# Reshaping a nanobody against the Pam3 baseplate plug domain

The target is a protein from Enterobacterales that contains a cyanophage baseplate Pam3 plug gp18 domain.

Target sequence: MLSINEIPLSADNQQFSIAIAGASYKMAVSWRDPVWCLDLFRDDSTPLALALPLVSGADLLAQHIYLNLGFALVVGTDIVGQENPTKTDLGITSHLYVVTE

Starting nanobody: QVQLQESGGGLVQPGGSLRLSCAASGSISGLISMGWYRQTPGNQRELVATITSNGITTYADSLKGRFTISRENAENTVYLQMNSLKPEDTAIYYCKYELLDSLGRVEDYWGQGTQVTVSS

Co-folded model of the target and the binder:
């Protein structure tokens, strides 16, 4: 059974700590024209996955299965026909979700 | 296969209220979000409101304060309470469920739509 939760974002470059399935991580989200990118770190700042483009349709971590993190990151957009978050709609009408077992 | 059924539409006078509901038939797995959209002839479907599986809501700016989205967790049912209705709210209202499939892909499912007509 999947648990799916939105990670609240704003349309700003941001860094924050987050708990996922009982472990702590750090995330940095920054605009790298023409897309937003996410960097994922362990709690001790060890890099796990860098420069992940926020694009809809599939798990952002699909090429990082070897890390065995136990969660997925998925992007959704509310506007019909829009594939990626825009510079101004991140966290408003575009969303980042964490998916856990 | 998920099938969505809207109900609660109809004819209402300006200033009136309606409550739309959308229920899924079949087993729901991987629910990310539920939402309401509306469409007038010749235009694209526009966002009305969404609610995520963990309860975070988003509203179109122009509808803030008049419409409220809510959900029934146990039955995967989403509601739209529409108050202070105006003639410009006349449209076909569609519910949308956003699901994650077993291959990790995000899929949208749409209802058939329910007509809301605001007219004196």
């Amino acid at each position: 059974m999947l648990s799916i939760n939105e990670i609240p974002l704003s349309a700003d470059n941001q860094q924050f700590s987050i708990a996922i399935a009982g472990a702590s991580y750090k995330m940095a989200v920054s605009w790298r024209d023409p897309v937003w990118c996410l960097d994922l770190f362990r709690d001790d700042s060890t890099p796990l996955a860098l420069a992940l483009p926020l694009v809809s349709g599939a798990d952002l971590l699909a090429q990082h299965i070897y890390l065995n993190l136990g969660f997925a990151l998925v992007v959704g957009t509310d506007i019909v026909g829009q594939e990626n978050p825009t510079k101004t709609d991140l966290g408003i009408t575009s969303h980042l979700y964490v998916v856990t077992e | 296969q998920v099938q969505l059924q809207e109900s609660g539409g109809g004819l209402v006078q300006p200033g009136g209220s309606l409550r739309l509901s959308c229920a899924a038939s079949g087993s729901i797995s991987g629910l990310i979000s539920m939402g309401w959209y509306r469409q007038t002839p010749g235009n694209q479907r526009e966002l009305v409101a969404t609610i995520t599986s963990n309860g975070i809501t988003t509203y179109a700016d122009s509808l803030k304060g008049r419409f409220t989205i809510s959900r029934e967790n146990a039955e995967n049912t989403v509601y739209l309470q529409m108050n202070s209705l105006k003639p410009e709210d006349t449209a076909i209202y569609y519910c949308k469920y956003e699901l994650l499939d077993s291959l990790g892909r995000v899929e949208d499912y749409w209802g058939q739509g329910t007509q809301v007509t605001v007219s004196s």

All structures and binding effects described here are computed, and none has been measured. Residues are numbered sequentially along each chain, not by an antibody scheme.

The starting design uses all three CDRs and part of its framework. In CDR1, Ile32 rests on target Ile4 and Tyr97. CDR2 hydrogen-bonds to the target's Ile4 to Glu6 stretch and Ile92 backbone. In CDR3, Leu100 lies against target Val74 and Val99, and Val106 pairs backbones with target Gly57. Framework residues Tyr37, Leu47 and Trp110 cover the target's Asp78 to Val80 loop.

Each mutant is built on the best design so far, the incumbent, and compared with it.

## G104Y

Gly104 in CDR3 only grazes target Gly57, Ala58 and Asp59. Carrying G104Y, the binder is predicted to attach more firmly, and this mutant becomes the incumbent.

Tyr104 packs against target Asp59 and Ala72, while Asn54 eases off target Asn5. The ring probably covers surface that glycine, having no side chain, leaves bare.

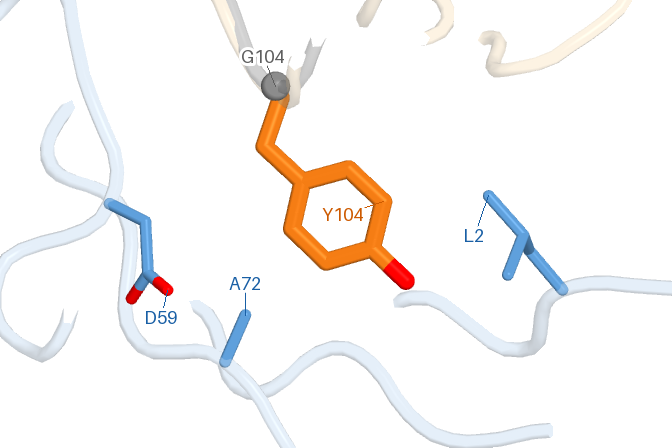
G104Y beside target Leu2, Asp59 and Ala72, with the old residue in gray, the new side chain in orange and target residues in blue. Only one of the repeated predictions is pictured each time, with dashes for its possible hydrogen bonds; the text counts only contacts that most of the models share.

## I32D and T50P

Ile32 sits on target Ile4 and Tyr97, and Thr50 in CDR2 leans on target Asp78. In the prediction, this mutant is a far worse binder than the incumbent and is dropped.

No reliable binding pose emerges. Aspartate would put a charge against a hydrophobic patch, and proline could distort the binder's strand, so either swap might be responsible.

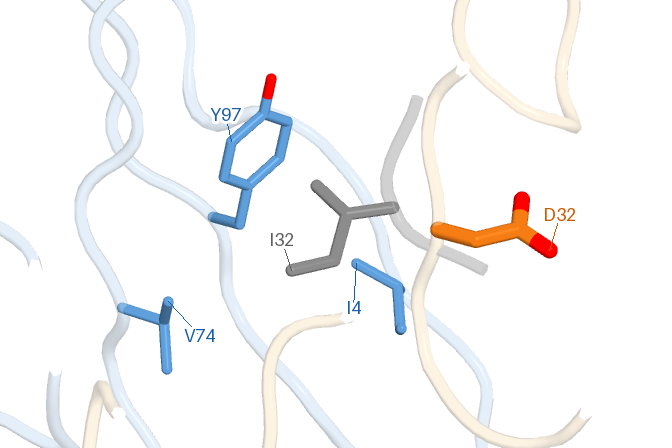
I32D laid onto the earlier design's pose, near target Ile4, Val74 and Tyr97.

## T52V and L100M

Thr52 in CDR2 contacts target Tyr97, while Leu100 nestles among target Ile4, Val74 and Val99. The mutant behaves computationally as a severely compromised binder, so the incumbent stays.

Its position on the target is uncertain. Valine removes a hydroxyl and methionine trades a branched side chain for a flexible one, but their effects cannot be separated here.

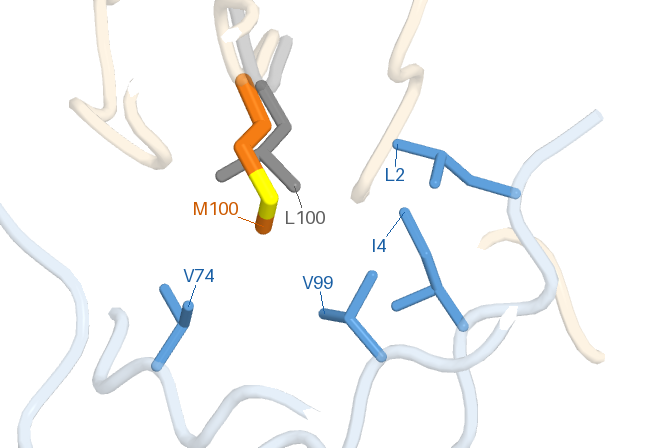
L100M with target Leu2, Ile4, Val74 and Val99.

## T50Q

Thr50, which rests against target Asp78, now changes alone. Given T50Q, the binder is predicted to bind far worse, and the swap is discarded.

Again there is no trustworthy pose, and this time a single swap is enough. Threonine's short, branched shape may suit the strand or the available space, though no contacts confirm this.

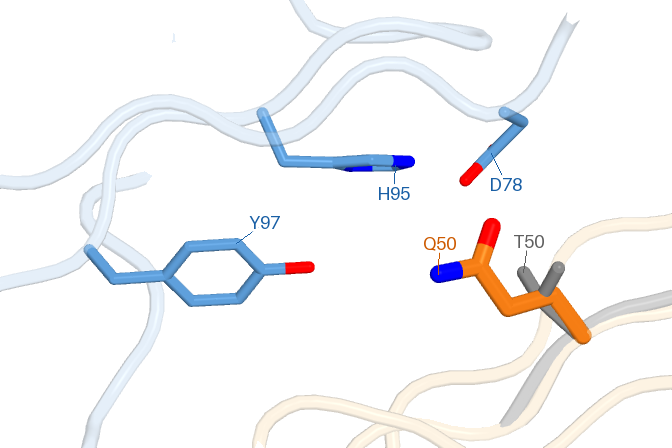
T50Q laid onto the earlier design's pose, near target Asp78, His95 and Tyr97.

## N54L

Asn54 in CDR2 hydrogen-bonds to target Asn5. With N54L, the binder is expected to hold on less firmly, so asparagine is retained.

Leucine packs against target Asn5 but cannot hydrogen-bond with its side chain, and Thr52 slips off target Tyr97. A polar partner seems to suit this spot better than a greasy one of similar size.

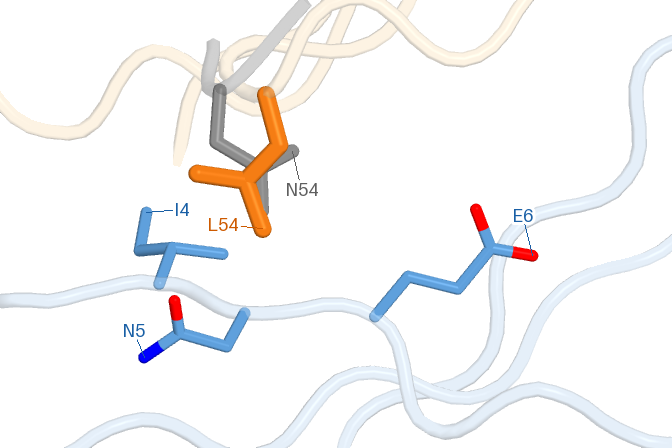
N54L alongside target Ile4, Asn5 and Glu6.

## I32D, T50S and K96L

Ile32 contacts target Ile4 and Tyr97, Thr50 meets target Asp78, and Lys96 in CDR3 just brushes target Thr77. The modelled mutant is a much poorer binder than the incumbent and is set aside.

It finds no dependable pose. Both mutants containing Asp32 fare badly, but both also alter the sensitive Thr50, so the aspartate cannot be singled out.

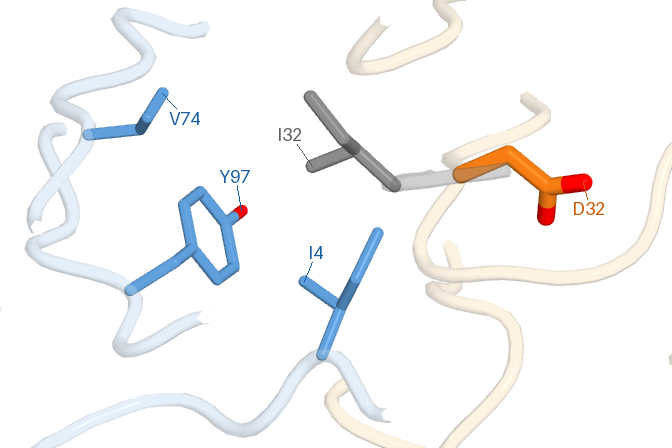
I32D laid onto the earlier design's pose, with target Ile4, Val74 and Tyr97.

## G30I, T58S and V106A

Gly30 in CDR1 skims target Ile4, and Thr58 in CDR2 lightly touches target Asp78, Ile92, Thr93 and His95. Val106 packs on target Gly57 and pairs with its backbone. This combination behaves as a badly weakened binder in the prediction and goes no further.

The complex is too uncertain to interpret. Alanine offers less packing surface, and replacing glycine may strain CDR1, but these remain guesses.

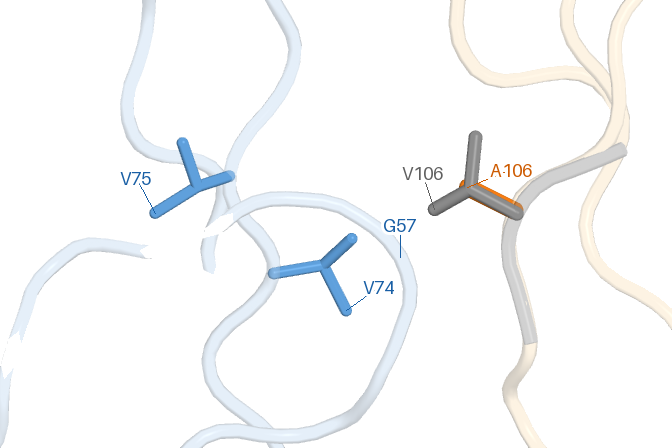
V106A near target Gly57, Val74 and Val75.

## E98R and L100V

Glu98 in CDR3 makes only glancing contact with target Gly76, Thr77 and Tyr97, while Leu100 packs on target Ile4, Val74 and Val99. Given both swaps, the binder is expected to bind better, and it takes over as incumbent.

Arg98 forms a salt bridge with target Asp78, hydrogen-bonds to the target Thr77 backbone and lies against target Gly76. Val100 keeps target Ile4 and Val99. Tyr104 now reaches target Val99 and Val106 reaches target Val74, though Thr52 leaves target Tyr97. Reversing a negative charge near an aspartate is an appealing explanation, but the smaller valine may also help CDR3 settle.

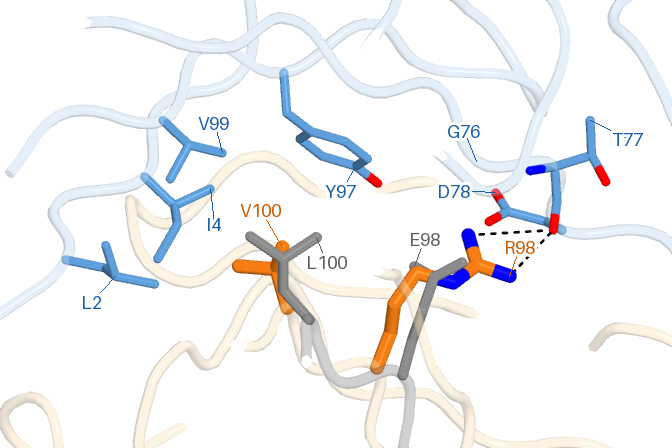
E98R and L100V among target Leu2, Ile4, Gly76, Thr77, Asp78, Tyr97 and Val99.

## L31F and S102M

Leu31 in CDR1 hardly reaches target Ile4, and Ser102 in CDR3 hardly reaches target Leu2. Carrying these swaps, the binder is predicted to grip more firmly, and both are carried forward.

Met102 packs on target Leu2, while Phe31 stays peripheral. Thr50 loosens from target Asp78, as does the packing of Val106 on target Gly57. Methionine's long nonpolar chain plausibly suits the leucine, although neither swap is tested alone.

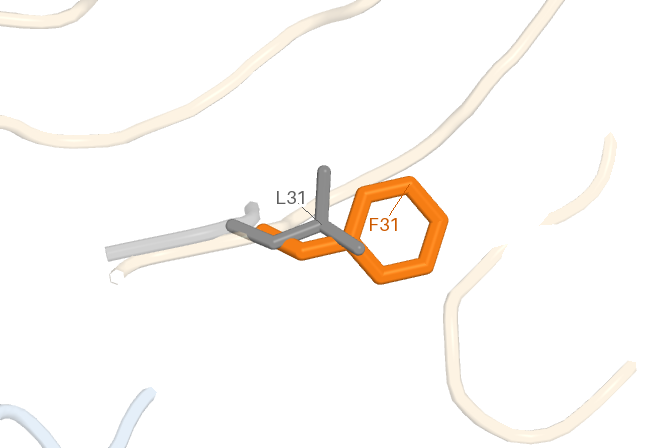
L31F, with no target residue close enough to be drawn.

## T52N, S53N and V106L

Thr52 now grazes target Glu6, and Ser53 has no steady partner. Val106 pairs backbones with target Gly57 and packs on target Val74. The mutant is computed to be a better binder than the incumbent and replaces it.

Asn53 hydrogen-bonds to the target Ile4 backbone, and Asn52 remains marginal. Leu106 keeps the backbone pairing and spans both target Gly57 and Val74, while Arg98 lifts off target Gly76. Extra reach at positions 53 and 106 may explain the gain.

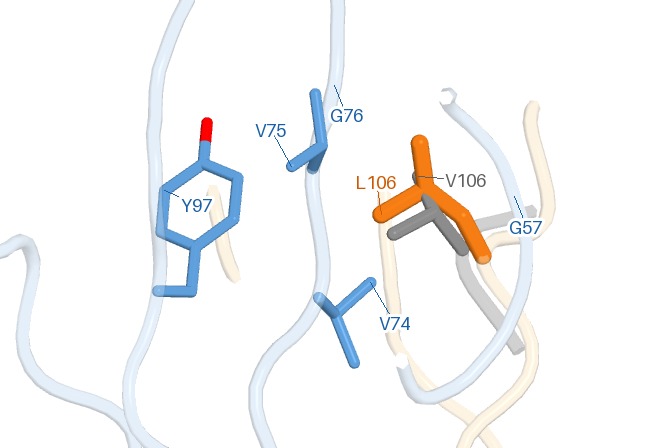
V106L with target Gly57, Val74, Val75, Gly76 and Tyr97.

## F31Y and I32T

Phe31 brushes target Ile4, and Ile32 rests on target Tyr97. This more polar CDR1 gives a compromised binder in the prediction, so the incumbent stands.

Tyr31 stays peripheral, and Thr32 touches target Ile4 and Tyr97. Thr58 gains contact with target Ile92, and Val100 with target Leu2. However, Asn53 and Tyr104 lose their hydrogen bonds to the backbones of target Ile4 and Asp59, and Leu106 stops packing on target Gly57. A small shift in seating may cost more than the new contacts return.

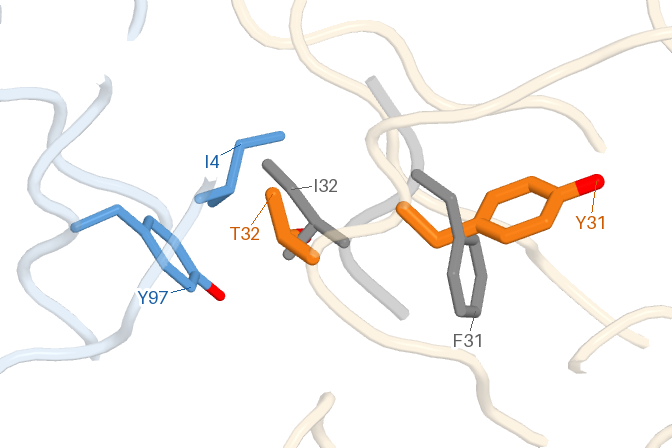
F31Y and I32T near target Ile4 and Tyr97.

## V100M

Val100 packs on target Ile4 and Val99. Given V100M, the binder is expected to bind about as well as before, and valine stays.

Methionine also reaches target Leu2 and Val74, but Tyr104 and Leu106 lose their backbone pairing with target Asp59 and Gly57, and Leu106 its packing on the latter. The gains and losses appear to cancel. Tolerance of methionine here casts some suspicion on T52V in the earlier pair, although the surrounding residues have since changed.

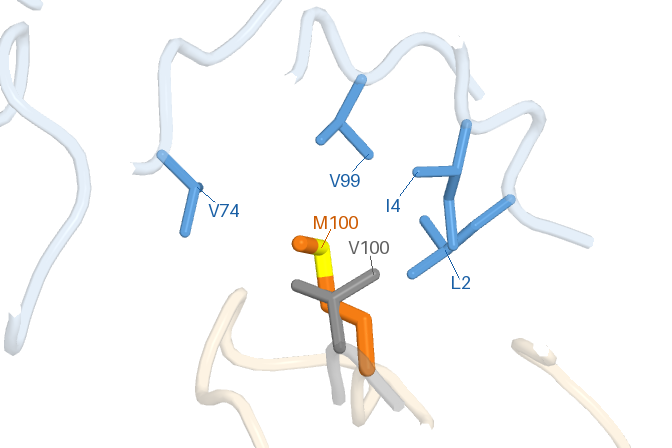
V100M among target Leu2, Ile4, Val74 and Val99.

## T50R and N52H

Thr50 is in faint contact with target Asp78, as is Asn52 with target Glu6. With these swaps, the binder is predicted to attach less firmly, and neither is kept.

Arg50 forms a salt bridge with target Asp78, His52 stays marginal, and Arg98 gains contacts with target Gly76 and Tyr97. Yet Tyr37 loses its packing on target Asp78 and Val80, and Leu47 on target Ile79. A second arginine may crowd the framework away from this loop, outweighing the salt bridge.

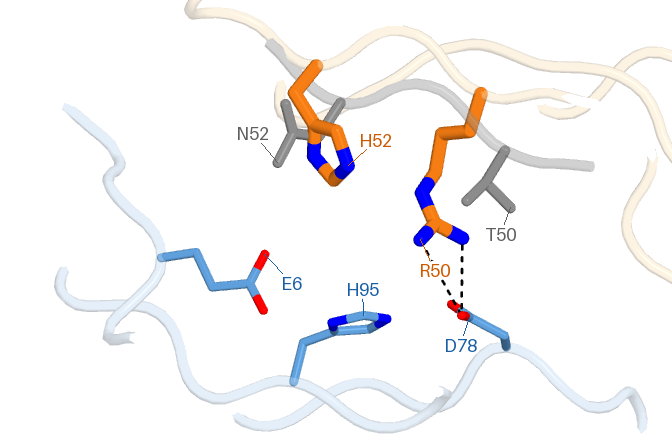
T50R and N52H near target Glu6, Asp78 and His95.

## D101Y

Asp101 in CDR3 scarcely touches target Leu2. The modelled D101Y mutant is a worse binder than the incumbent and is rejected.

Tyrosine gains no real contact, while Met102 leaves target Leu2 and Tyr104 loses its backbone bond to target Asp59. Asp101 may help shape the loop that presents these neighbors.

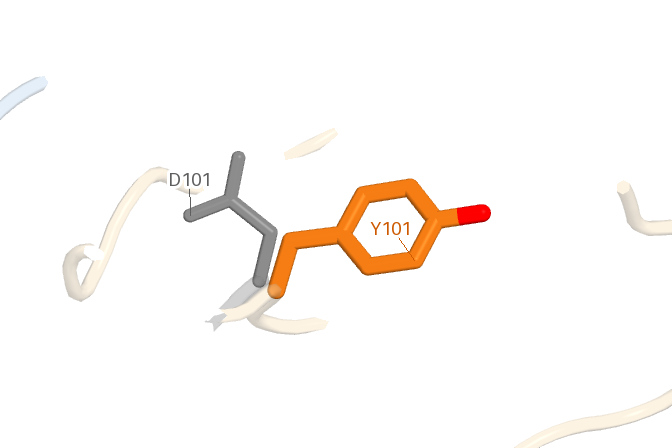
D101Y, with no target residue near enough to be drawn.

## I32L, V100F and Y104H

Ile32 sits on target Tyr97, and Val100 on target Ile4 and Val99. Tyr104 packs on target Ala72 and Val99, hydrogen-bonds to target Glu101 and pairs backbones with target Asp59. This mutant is predicted to be a heavily compromised binder, leaving the incumbent in place.

Leu32 contacts target Ile4 and Tyr97, and Thr58 bonds to the target Ile92 backbone. Phe100 trades target Ile4 for Val74, Met102 leaves target Leu2, and His104 merely skims the surface. Losing tyrosine's interactions probably matters, though the bulky phenylalanine could also displace CDR3.

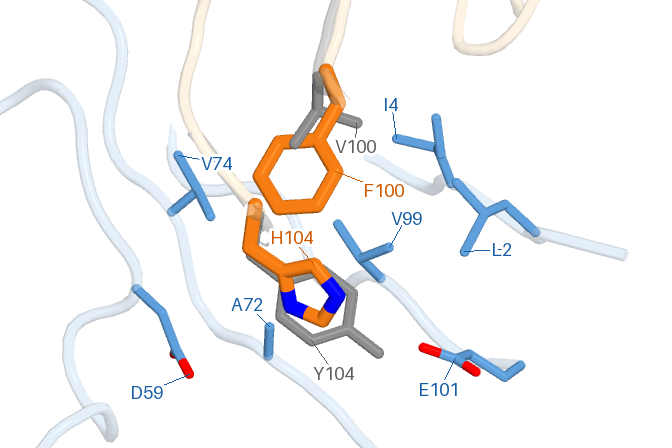
V100F and Y104H with target Leu2, Ile4, Asp59, Ala72, Val74, Val99 and Glu101.

## R98L and L106E

Arg98 bonds to target Asp78 and the Thr77 backbone. Leu106 packs on target Gly57 and Val74 and pairs backbones with the former. Given these swaps, the binder is predicted to bind worse, so the incumbent remains.

Leu98 only grazes target Gly76, and Val100 leaves target Val99. Glu106 keeps leucine's contacts and adds hydrogen bonds to the target Gly57 and Val75 backbones, while Ser29, Thr50 and Asn54 pick up contacts too. These gains apparently cannot offset the lost salt bridge, the charge placed beside target Val74, or both.

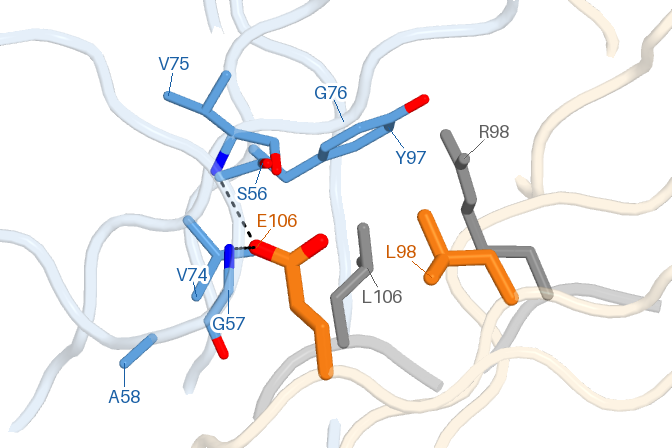
R98L and L106E with target Ser56, Gly57, Ala58, Val74, Val75, Gly76 and Tyr97.

## The resulting design

The best design overall carries L31F, T52N, S53N, E98R, L100V, S102M, G104Y and V106L. It is predicted to bind far better than the starting nanobody, and its interface is modelled with confidence.

Final sequence: QVQLQESGGGLVQPGGSLRLSCAASGSISGFISMGWYRQTPGNQRELVATINNNGITTYADSLKGRFTISRENAENTVYLQMNSLKPEDTAIYYCKYRLVDMLYRLEDYWGQGTQVTVSS

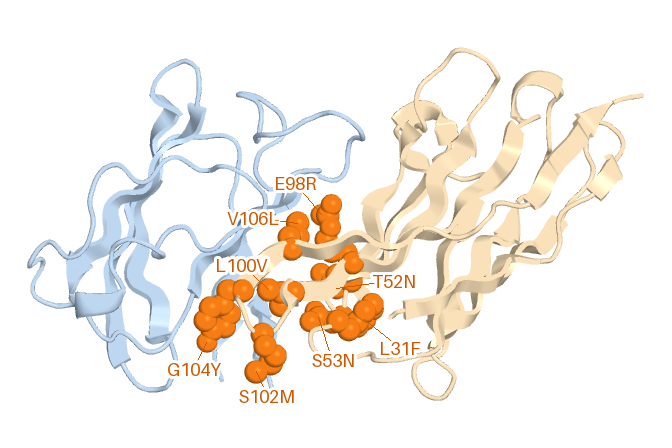
The whole final complex, with the target in pale blue, the binder in pale orange and side chains that differ from the start as orange spheres.

## What this target wants

The predictions favor a CDR3 that covers the target's hydrophobic surface and is pinned by polar bonds. Tyrosine at binder position 104, the only gain traced to a single swap, covers target Ala72 and Val99 and bonds to Asp59 and Glu101. Arginine at 98 complements target Asp78. Nonaromatic, hydrophobic side chains suit the other main CDR3 contacts: valine or methionine at 100 for target Ile4 and Val99, methionine at 102 for target Leu2, and leucine at 106 for target Gly57 and Val74.

Elsewhere, they favor Ile32 on target Tyr97, Asn53 at the target Ile4 backbone, a polar residue at 54, and Tyr37, Leu47 and Trp110 seated on the target's Asp78 to Val80 loop.

They argue against replacing Thr50 or putting tyrosine at 101, even though both positions have little target contact in the final design. Polar residues at 32 and a large ring at 100 also look unpromising, though they appear only in combinations. Above all, new contacts are not expected to help when they cost the CDR3 backbone bonds or the framework packing already in place.